# Substitutions in a nanobody against a Tistrella DUF2218 protein

The target is a DUF2218 domain-containing protein from Tistrella.

Target sequence: MTTIFEASVTTPLARRYMTQLAKHWSHRFAVESDAVSARIPFSGTSCCIMQASEDRLGIVVEAEDAETAGQLTGVVADHLNRFAFKDPLTITWSRRP

Starting nanobody, numbered sequentially like the target: QVQLVESGGGSVQAGGSLRLSCAASGNISSFNAVGWFRQAPGKEREGVAALIRSLDYIYYADSVKGRFTVSLDNAKNTVYLQMNSLKPEDTALYYCAARVSKDVAYFLRPEKYDYWGQGTQVTVSA

The predicted pose of the binder on its target:
Amino acid sequence: MTTIFEASVTTPLARRYMTQLAKHWSHRFAVESDAVSARIPFSGTSCCIMQASEDRLGIVVEAEDAETAGQLTGVVADHLNRFAFKDPLTITWSRRP
Amino acid sequence: QVQLVESGGGSVQAGGSLRLSCAASGNISSFNAVGWFRQAPGKEREGVAALIRSLDYIYYADSVKGRFTVSLDNAKNTVYLQMNSLKPEDTALYYCAARVSKDVAYFLRPEKYDYWGQGTQVTVSA
């Protein structure tokens, strides 16, 4: 059963962090992105989707089961916080029903 | 044909440190994942840590987070497990395992790993 986690992160650097993450993984995965959105397919059944506004980064992680999806949220949060080392992000995930 | 050989096990007192090595016969950069697992007597094998290349990420089990560190030496074709602040409950036979496939699988699921070493014993006395 597909499991989806979501987060919304308040930051004035939302587009920058999204772009950095998409670029970081573009040589590993078939990343699709534009100025305000990105999709990072980790596999045929798992991905990270981001939508950036001026001050908010929306993040979706989905995978084939809850364990895999939960682990991928940790991967995504860790990578974003590598970019946000000066002002670490508080990323709170909610599971979509 | 892949062979993995663990070394560096031994006996230490609680609070001590050990470094385990996992040497690969093939090019270790060809693996997408290298994991460390352990099995204590009478218990099921459990995941300790996994290095996942495609994700540029190292996953640690909660029980070892902050105490154990995975590192990679490509020149020596070897993955290390640095174990600090060892506790008696860390006593186990430690295995190195590898997965080639780049799909994103559960990182500490032993059934997802294709190649396994013979194991090296770690014993931590009180």

All structures and outcomes here are computed predictions, and none has been measured in the laboratory.

## S54V/K102R

In the nanobody's CDR2, S54 rests against target F29, while K102 in CDR3 lies near the similarly charged target R28. The variant is a better predicted binder and becomes the parent. V54 keeps the F29 contact, and R102 hydrogen-bonds to the R28 backbone. Nanobody Y106 also gains hydrogen bonds to target D65 and T68. Either substitution could be responsible.

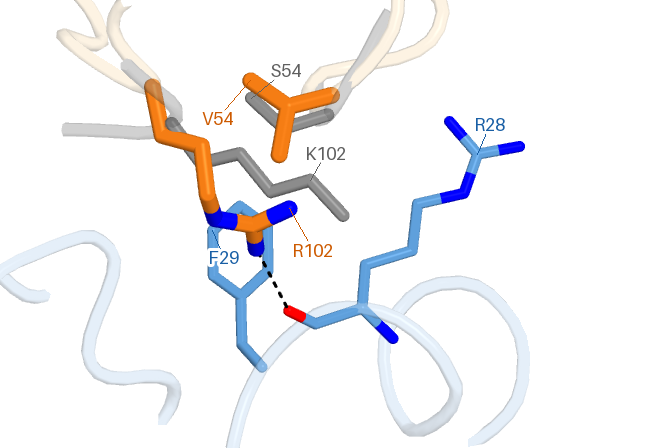
S54V/K102R beside target R28 and F29, with old side chains gray, new ones orange and target residues blue. These views use one predicted model apiece and draw its polar contacts as dashes; the description keeps to bonds found in a majority of the models.

## Y106F/F107M

In CDR3, Y106 hydrogen-bonds to target D65 and T68, and F107 lies against target Q71 and V75. The pair is predicted to be very damaging. F106 lacks the hydroxyl and only grazes Q71, while M107 shifts to target E67. Losing polar and nonpolar contacts together probably loosens the loop.

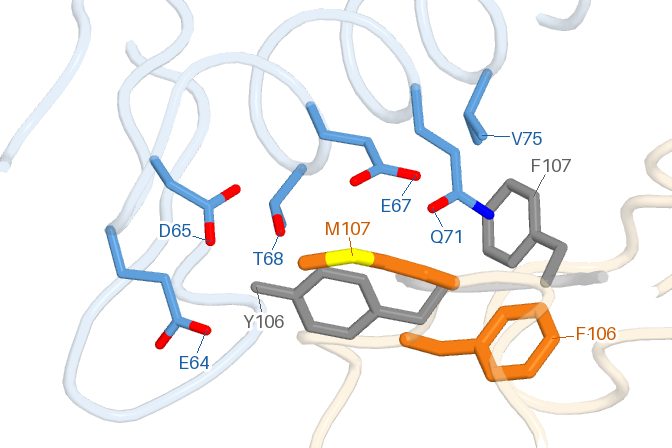
Y106F/F107M with target D65, T68, Q71 and V75.

## L55F/Y57F

In CDR2, L55 nestles among target F29, F42, L72 and V75, and Y57 lies along helix residues G74, V75, D78 and H79. The result is a poorer predicted binder. F55 adds contact with target W25, but F57 loses H79, and nanobody D56 loses its hydrogen bonds to target H24 and H79. The larger ring at 55 may displace the loop.

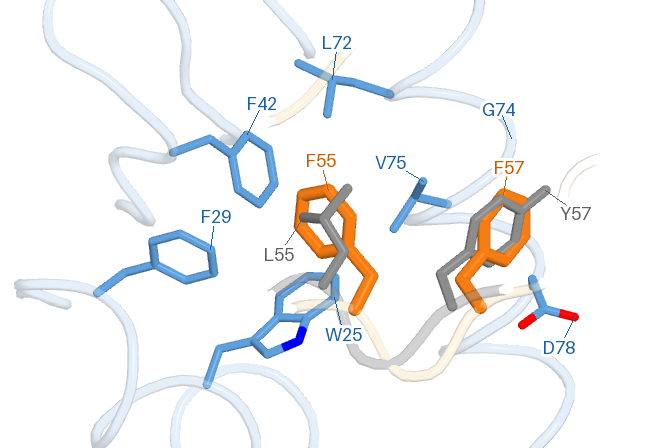
L55F/Y57F among target W25, F29, F42, V75 and D78.

## V104A/Y106S/R109T

These CDR3 substitutions replace V104, which touches target F29, F42 and L72, the hydrogen-bonding Y106, and R109, which pairs with target E67. Together they are predicted to be damaging. A104 and S106 scarcely reach the target, and T109 forms no lasting contact, suggesting that the shorter side chains leave too much surface uncovered.

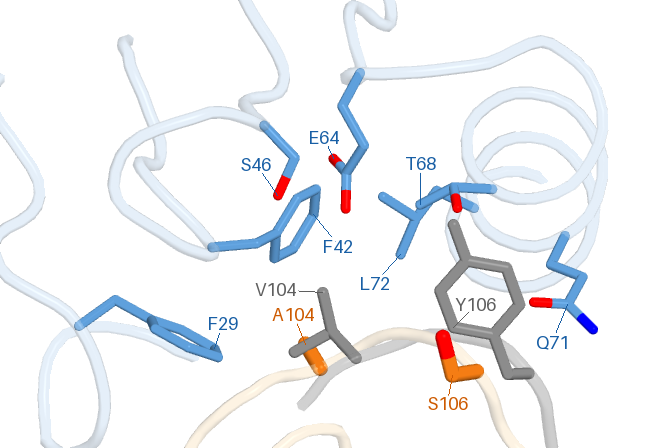
V104A and Y106S near target F29, F42, Q71 and L72.

## D56W/R109P

Nanobody D56 hydrogen-bonds to target H24 and forms a salt bridge with R82; nanobody R109 forms another with target E67. This variant is a much poorer predicted binder. W56 still touches H24, but P109 is disengaged and both salt bridges are gone. Charge pairing probably matters, though proline may also distort CDR3.

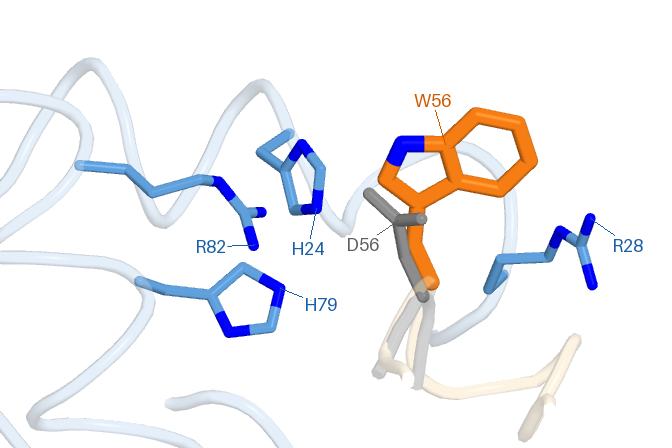
D56W with target H24, R28, H79 and R82.

## R102Q/F107N

In the parent, R102 binds the backbone of target R28, and F107 covers target Q71 and V75. Changing both is predicted to be damaging. Q102 makes no persistent contact, N107 only brushes Q71, and nanobody V104 leaves target F29. A small amide is probably a weak replacement for a ring over V75.

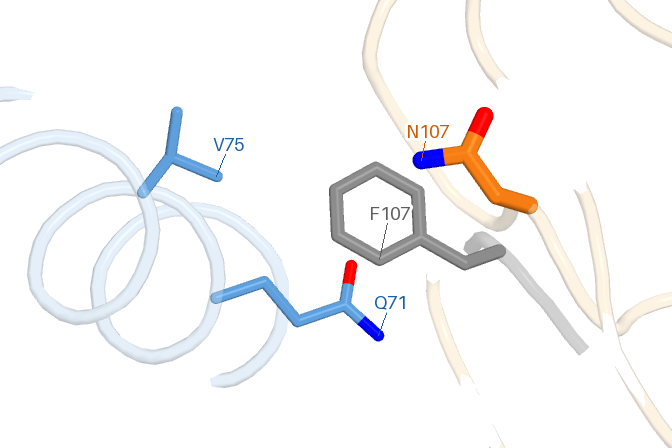
F107N beside target Q71 and V75.

## V54S/L55Q

Nanobody V54 touches target F29, and L55 occupies the adjoining hydrophobic patch, with backbone hydrogen bonds to target W25 and H79. The substitutions give a far poorer predicted binder, with no reliable placement on the target. Serine at 54 was compatible with the starting complex, so the polar glutamine is the likelier cause.

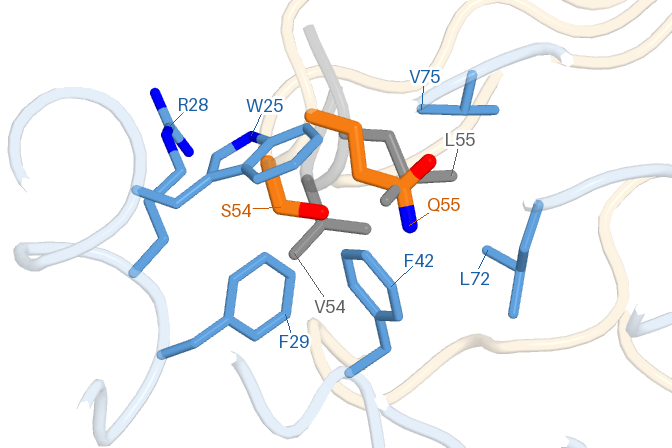
V54S/L55Q near target W25, F29, F42, L72 and V75.

## V54I/A105S

V54 in CDR2 contacts target F29, and A105 in CDR3 contacts target T68. This step is predicted to be advantageous and supplies the new parent. Both contacts survive, and I54 adds a backbone hydrogen bond to target R28, although nanobody Y106 loses its bond to T68. This small exchange does not clearly explain the gain.

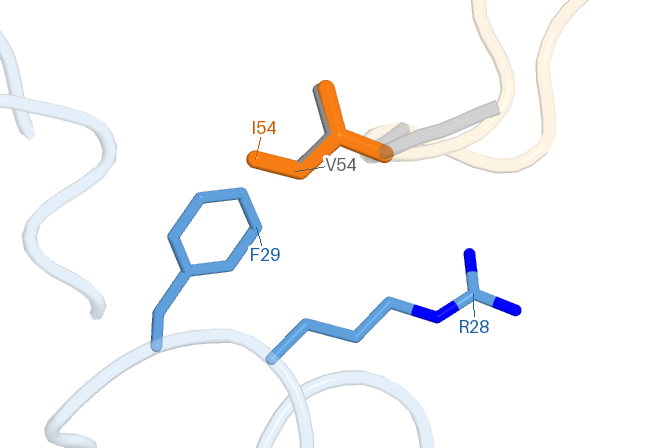
V54I beside target R28 and F29.

## I54V/L55K/Y59T

Within CDR2, I54 touches target R28 and F29, L55 meets F29, F42 and V75, and Y59 skims Q71. The combination is predicted to be severely damaging, and the binding orientation becomes uncertain. Valine at 54 served an earlier parent. Burying lysine's charge in a nonpolar patch is the likely problem, though Y59T may contribute.

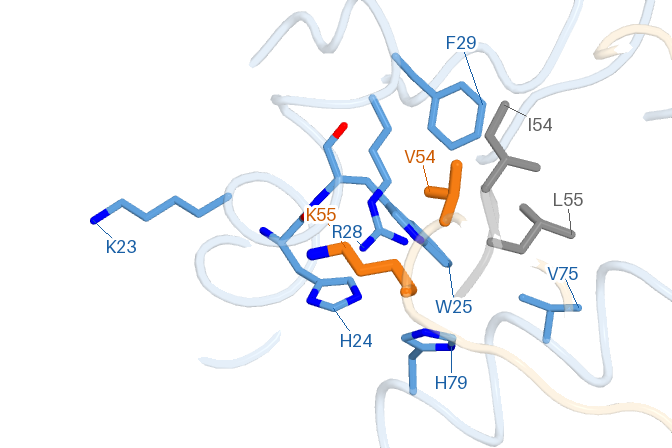
I54V/L55K overlaid on the parent's pose, near target W25, R28, F29 and V75.

## L55S/Y57F

Nanobody L55 sits in the hydrophobic patch, and Y57 spans the target helix at G74, V75, D78 and H79. A much poorer predicted binder results, without a well-defined complex. Y57F left the complex intact when paired with L55F, which points to serine being too small and polar for position 55.

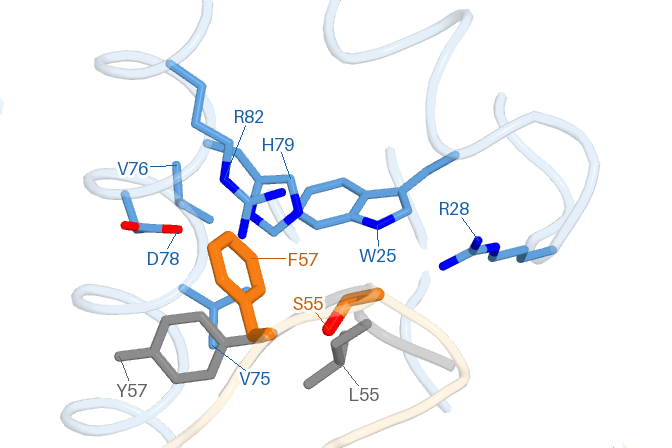
L55S/Y57F overlaid on the parent's pose, with target W25, V75, D78 and H79.

## L55G/F107I

L55 and F107 approach target V75 from CDR2 and CDR3, with F107 also touching target Q71. Replacing them is predicted to be highly damaging, and the nanobody cannot be placed with confidence. Glycine presumably leaves the hydrophobic patch empty, although the effect of I107 cannot be separated.

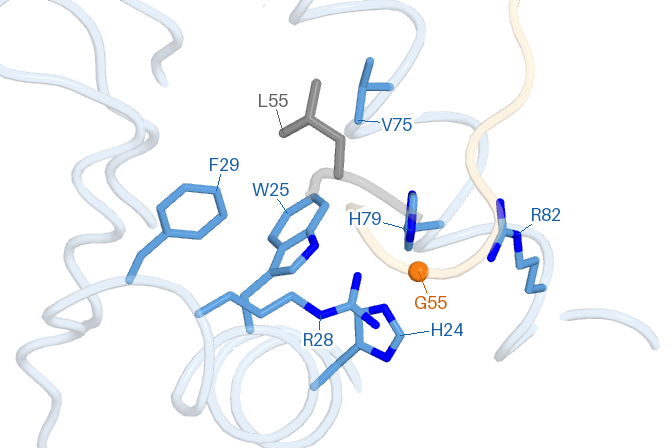
L55G overlaid on the parent's pose, near target W25, F29, V75 and H79.

## S105R/Y106D

Nanobody S105 touches target T68, while Y106 hydrogen-bonds to target D65, leans on E67 and binds Q71 through its backbone. The pair is predicted to be tolerated, with no clear change, and the parent stays. R105 keeps T68 and forms a salt bridge with target E64, whereas D106 hardly engages. The new charge pair may offset the lost tyrosine contacts.

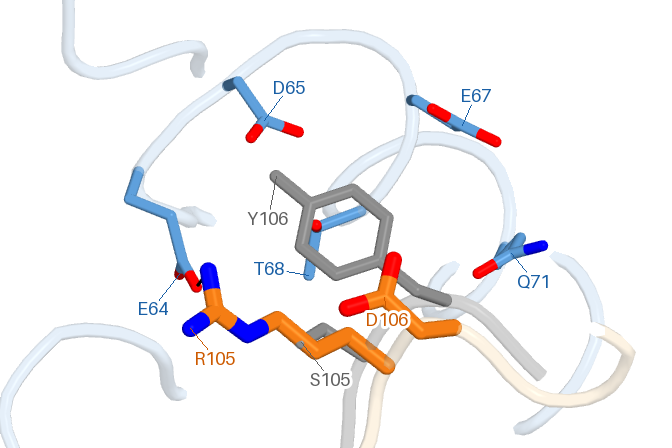
S105R/Y106D with target E64, D65, E67, T68 and Q71.

## I54G/S105D/K112L

In CDR2, I54 contacts target R28 and F29; in CDR3, S105 touches target T68 and K112 has no regular partner. The variant is a better predicted binder and takes over as parent.

G54 gives up nearly all contact, and L112 stays off the interface. D105 sits near the like charge of target E64 but makes a backbone hydrogen bond to Q71. Nanobody Y59 and Y106 now lie against Q71, and Y106 also against T68, while several CDR2 hydrogen bonds disappear. Closer seating on this helix may explain the gain, but no single substitution can be credited.

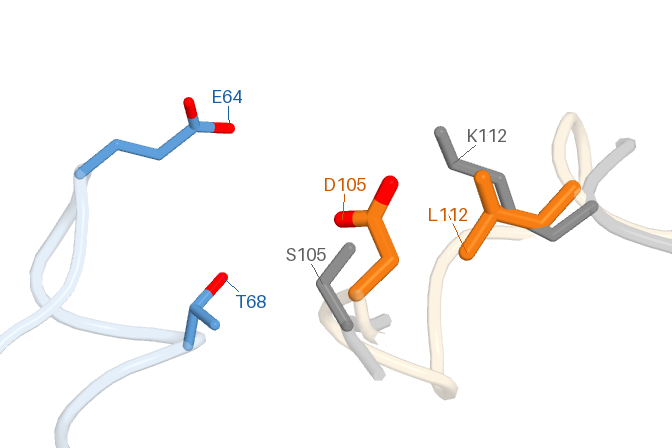
S105D and K112L, shown with target E64 and T68.

## L55F/Y57N

The parent's L55 contacts target F29, F42 and V75, and its Y57 covers G74, V75 and D78. This pairing is predicted to be strongly damaging and yields no dependable binding arrangement. L55F kept its place alongside F57 in an earlier parent, so a ring at 57 probably helps to anchor CDR2.

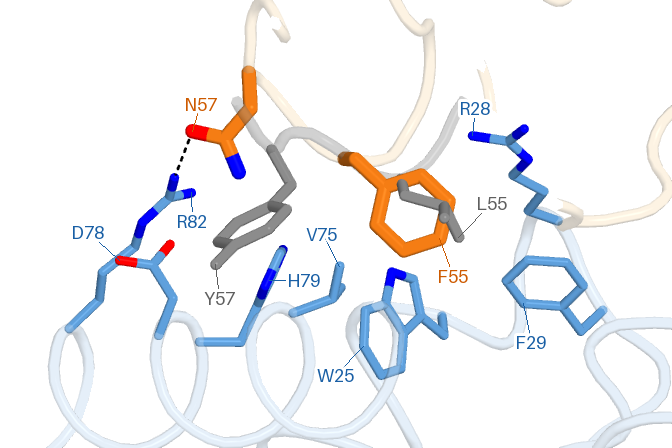
L55F/Y57N with target W25, F29, V75, D78 and H79.

## G54R/R102T/Y106R

Nanobody G54 and R102 both lie near target R28, and Y106 rests on target E67, T68 and Q71. The variant is a far poorer predicted binder. Yet R54 hydrogen-bonds to R28, and R106 pairs with target E64. T102 disengages, and the bonds from nanobody D105 to Q71 and R109 to target D65 are lost. The new bonds apparently cannot compensate for a disturbed CDR3.

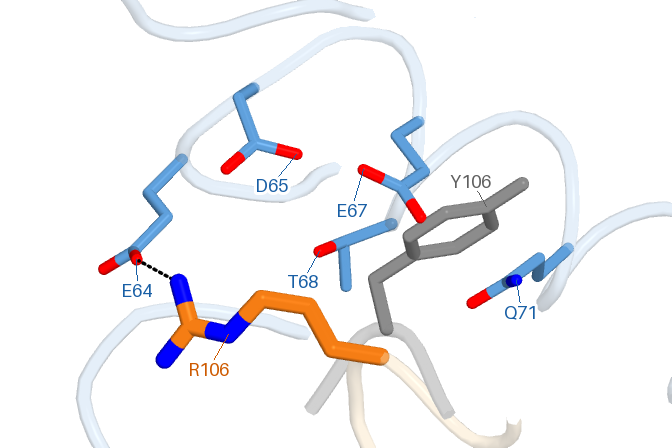
Y106R among target E64, D65, E67, T68 and Q71.

## N32I/R102D

N32 in CDR1 only grazes target R28, and R102 in CDR3 places a positive charge near it. The outcome is a much poorer predicted binder, even though D102 forms a salt bridge with R28. I32 remains peripheral, while nanobody Y59 leaves target Q71 and Y106 leaves T68. Other contacts are gained, so the size of the loss is unexplained.

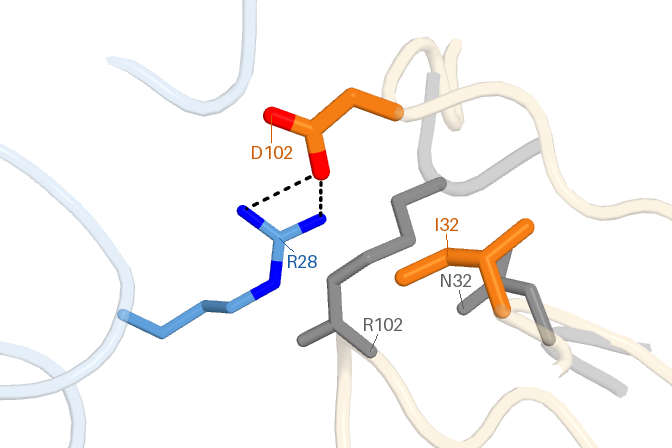
N32I/R102D beside target R28.

## Y59Q/V104H

Nanobody Y59 lies against target Q71, and V104 against target F29 and F42. Substituting both is predicted to be very damaging. Q59 retains only a faint contact, and H104 has no stable partner. The larger, more polar histidine probably fits poorly against the two phenylalanines.

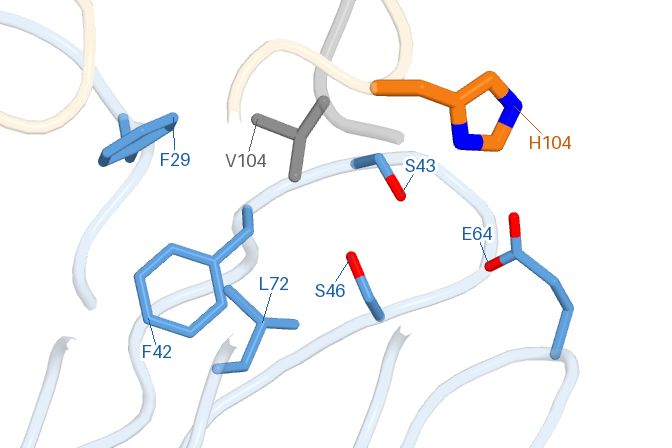
V104H near target F29, F42 and L72.

## Y59G/D105F

Y59 in CDR2 touches target Q71, which also hydrogen-bonds to the backbone of D105 in CDR3. The variant is a poorer predicted binder. F105 keeps that bond and removes the like charge near target E64, but G59 loses contact, as do nanobody V104 with target F29 and Y106 with T68. Lost packing probably outweighs any electrostatic relief.

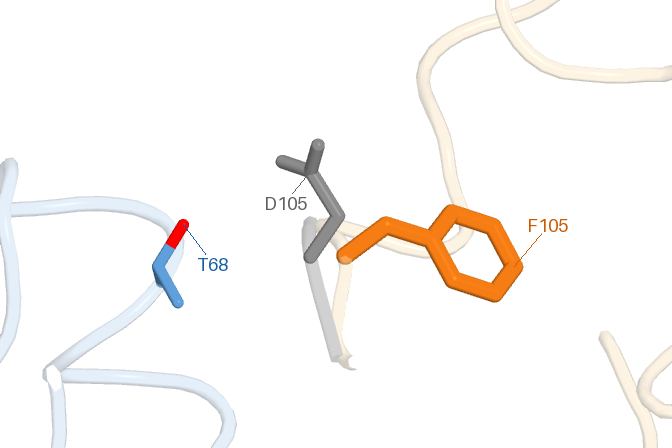
D105F beside target T68.

## What the predictions favor

The best design comes from the I54G/S105D/K112L step. It carries S54G/K102R/A105D/K112L relative to the start and is a far better predicted binder, with a confidently modelled interface.

Final sequence: QVQLVESGGGSVQAGGSLRLSCAASGNISSFNAVGWFRQAPGKEREGVAALIRGLDYIYYADSVKGRFTVSLDNAKNTVYLQMNSLKPEDTALYYCAARVSRDVDYFLRPELYDYWGQGTQVTVSA

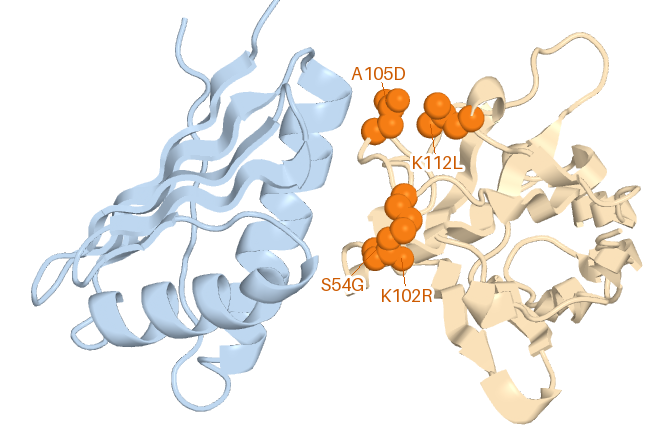
The final complex, with the target pale blue, the nanobody pale orange and side chains that differ from the start as orange spheres.

Because every step combines substitutions, preferences at single positions are inferences. The clearest is for leucine at nanobody position 55, against target F29, F42 and V75, with a compact hydrophobic residue such as V104 beside it. Every variant with a polar residue or glycine at 55 loses a reliable fit, and those with phenylalanine also fall behind.

Along the target surface from E67 to D78, the predictions favor aromatic side chains: Y57, Y59, Y106 and F107 of the nanobody. Y106 appears replaceable in the company of R105. At the edges, they favor an acid at 56 facing target R82 and arginine at 109 facing D65 and E67. Arginine at 102 is also retained, despite its proximity to target R28, while positions 54 and 105 accept varied side chains.

The changes to avoid are those that make the hydrophobic center polar, strip rings from the helix contacts, or trade existing packing for a new salt bridge, which never yields a better predicted binder here.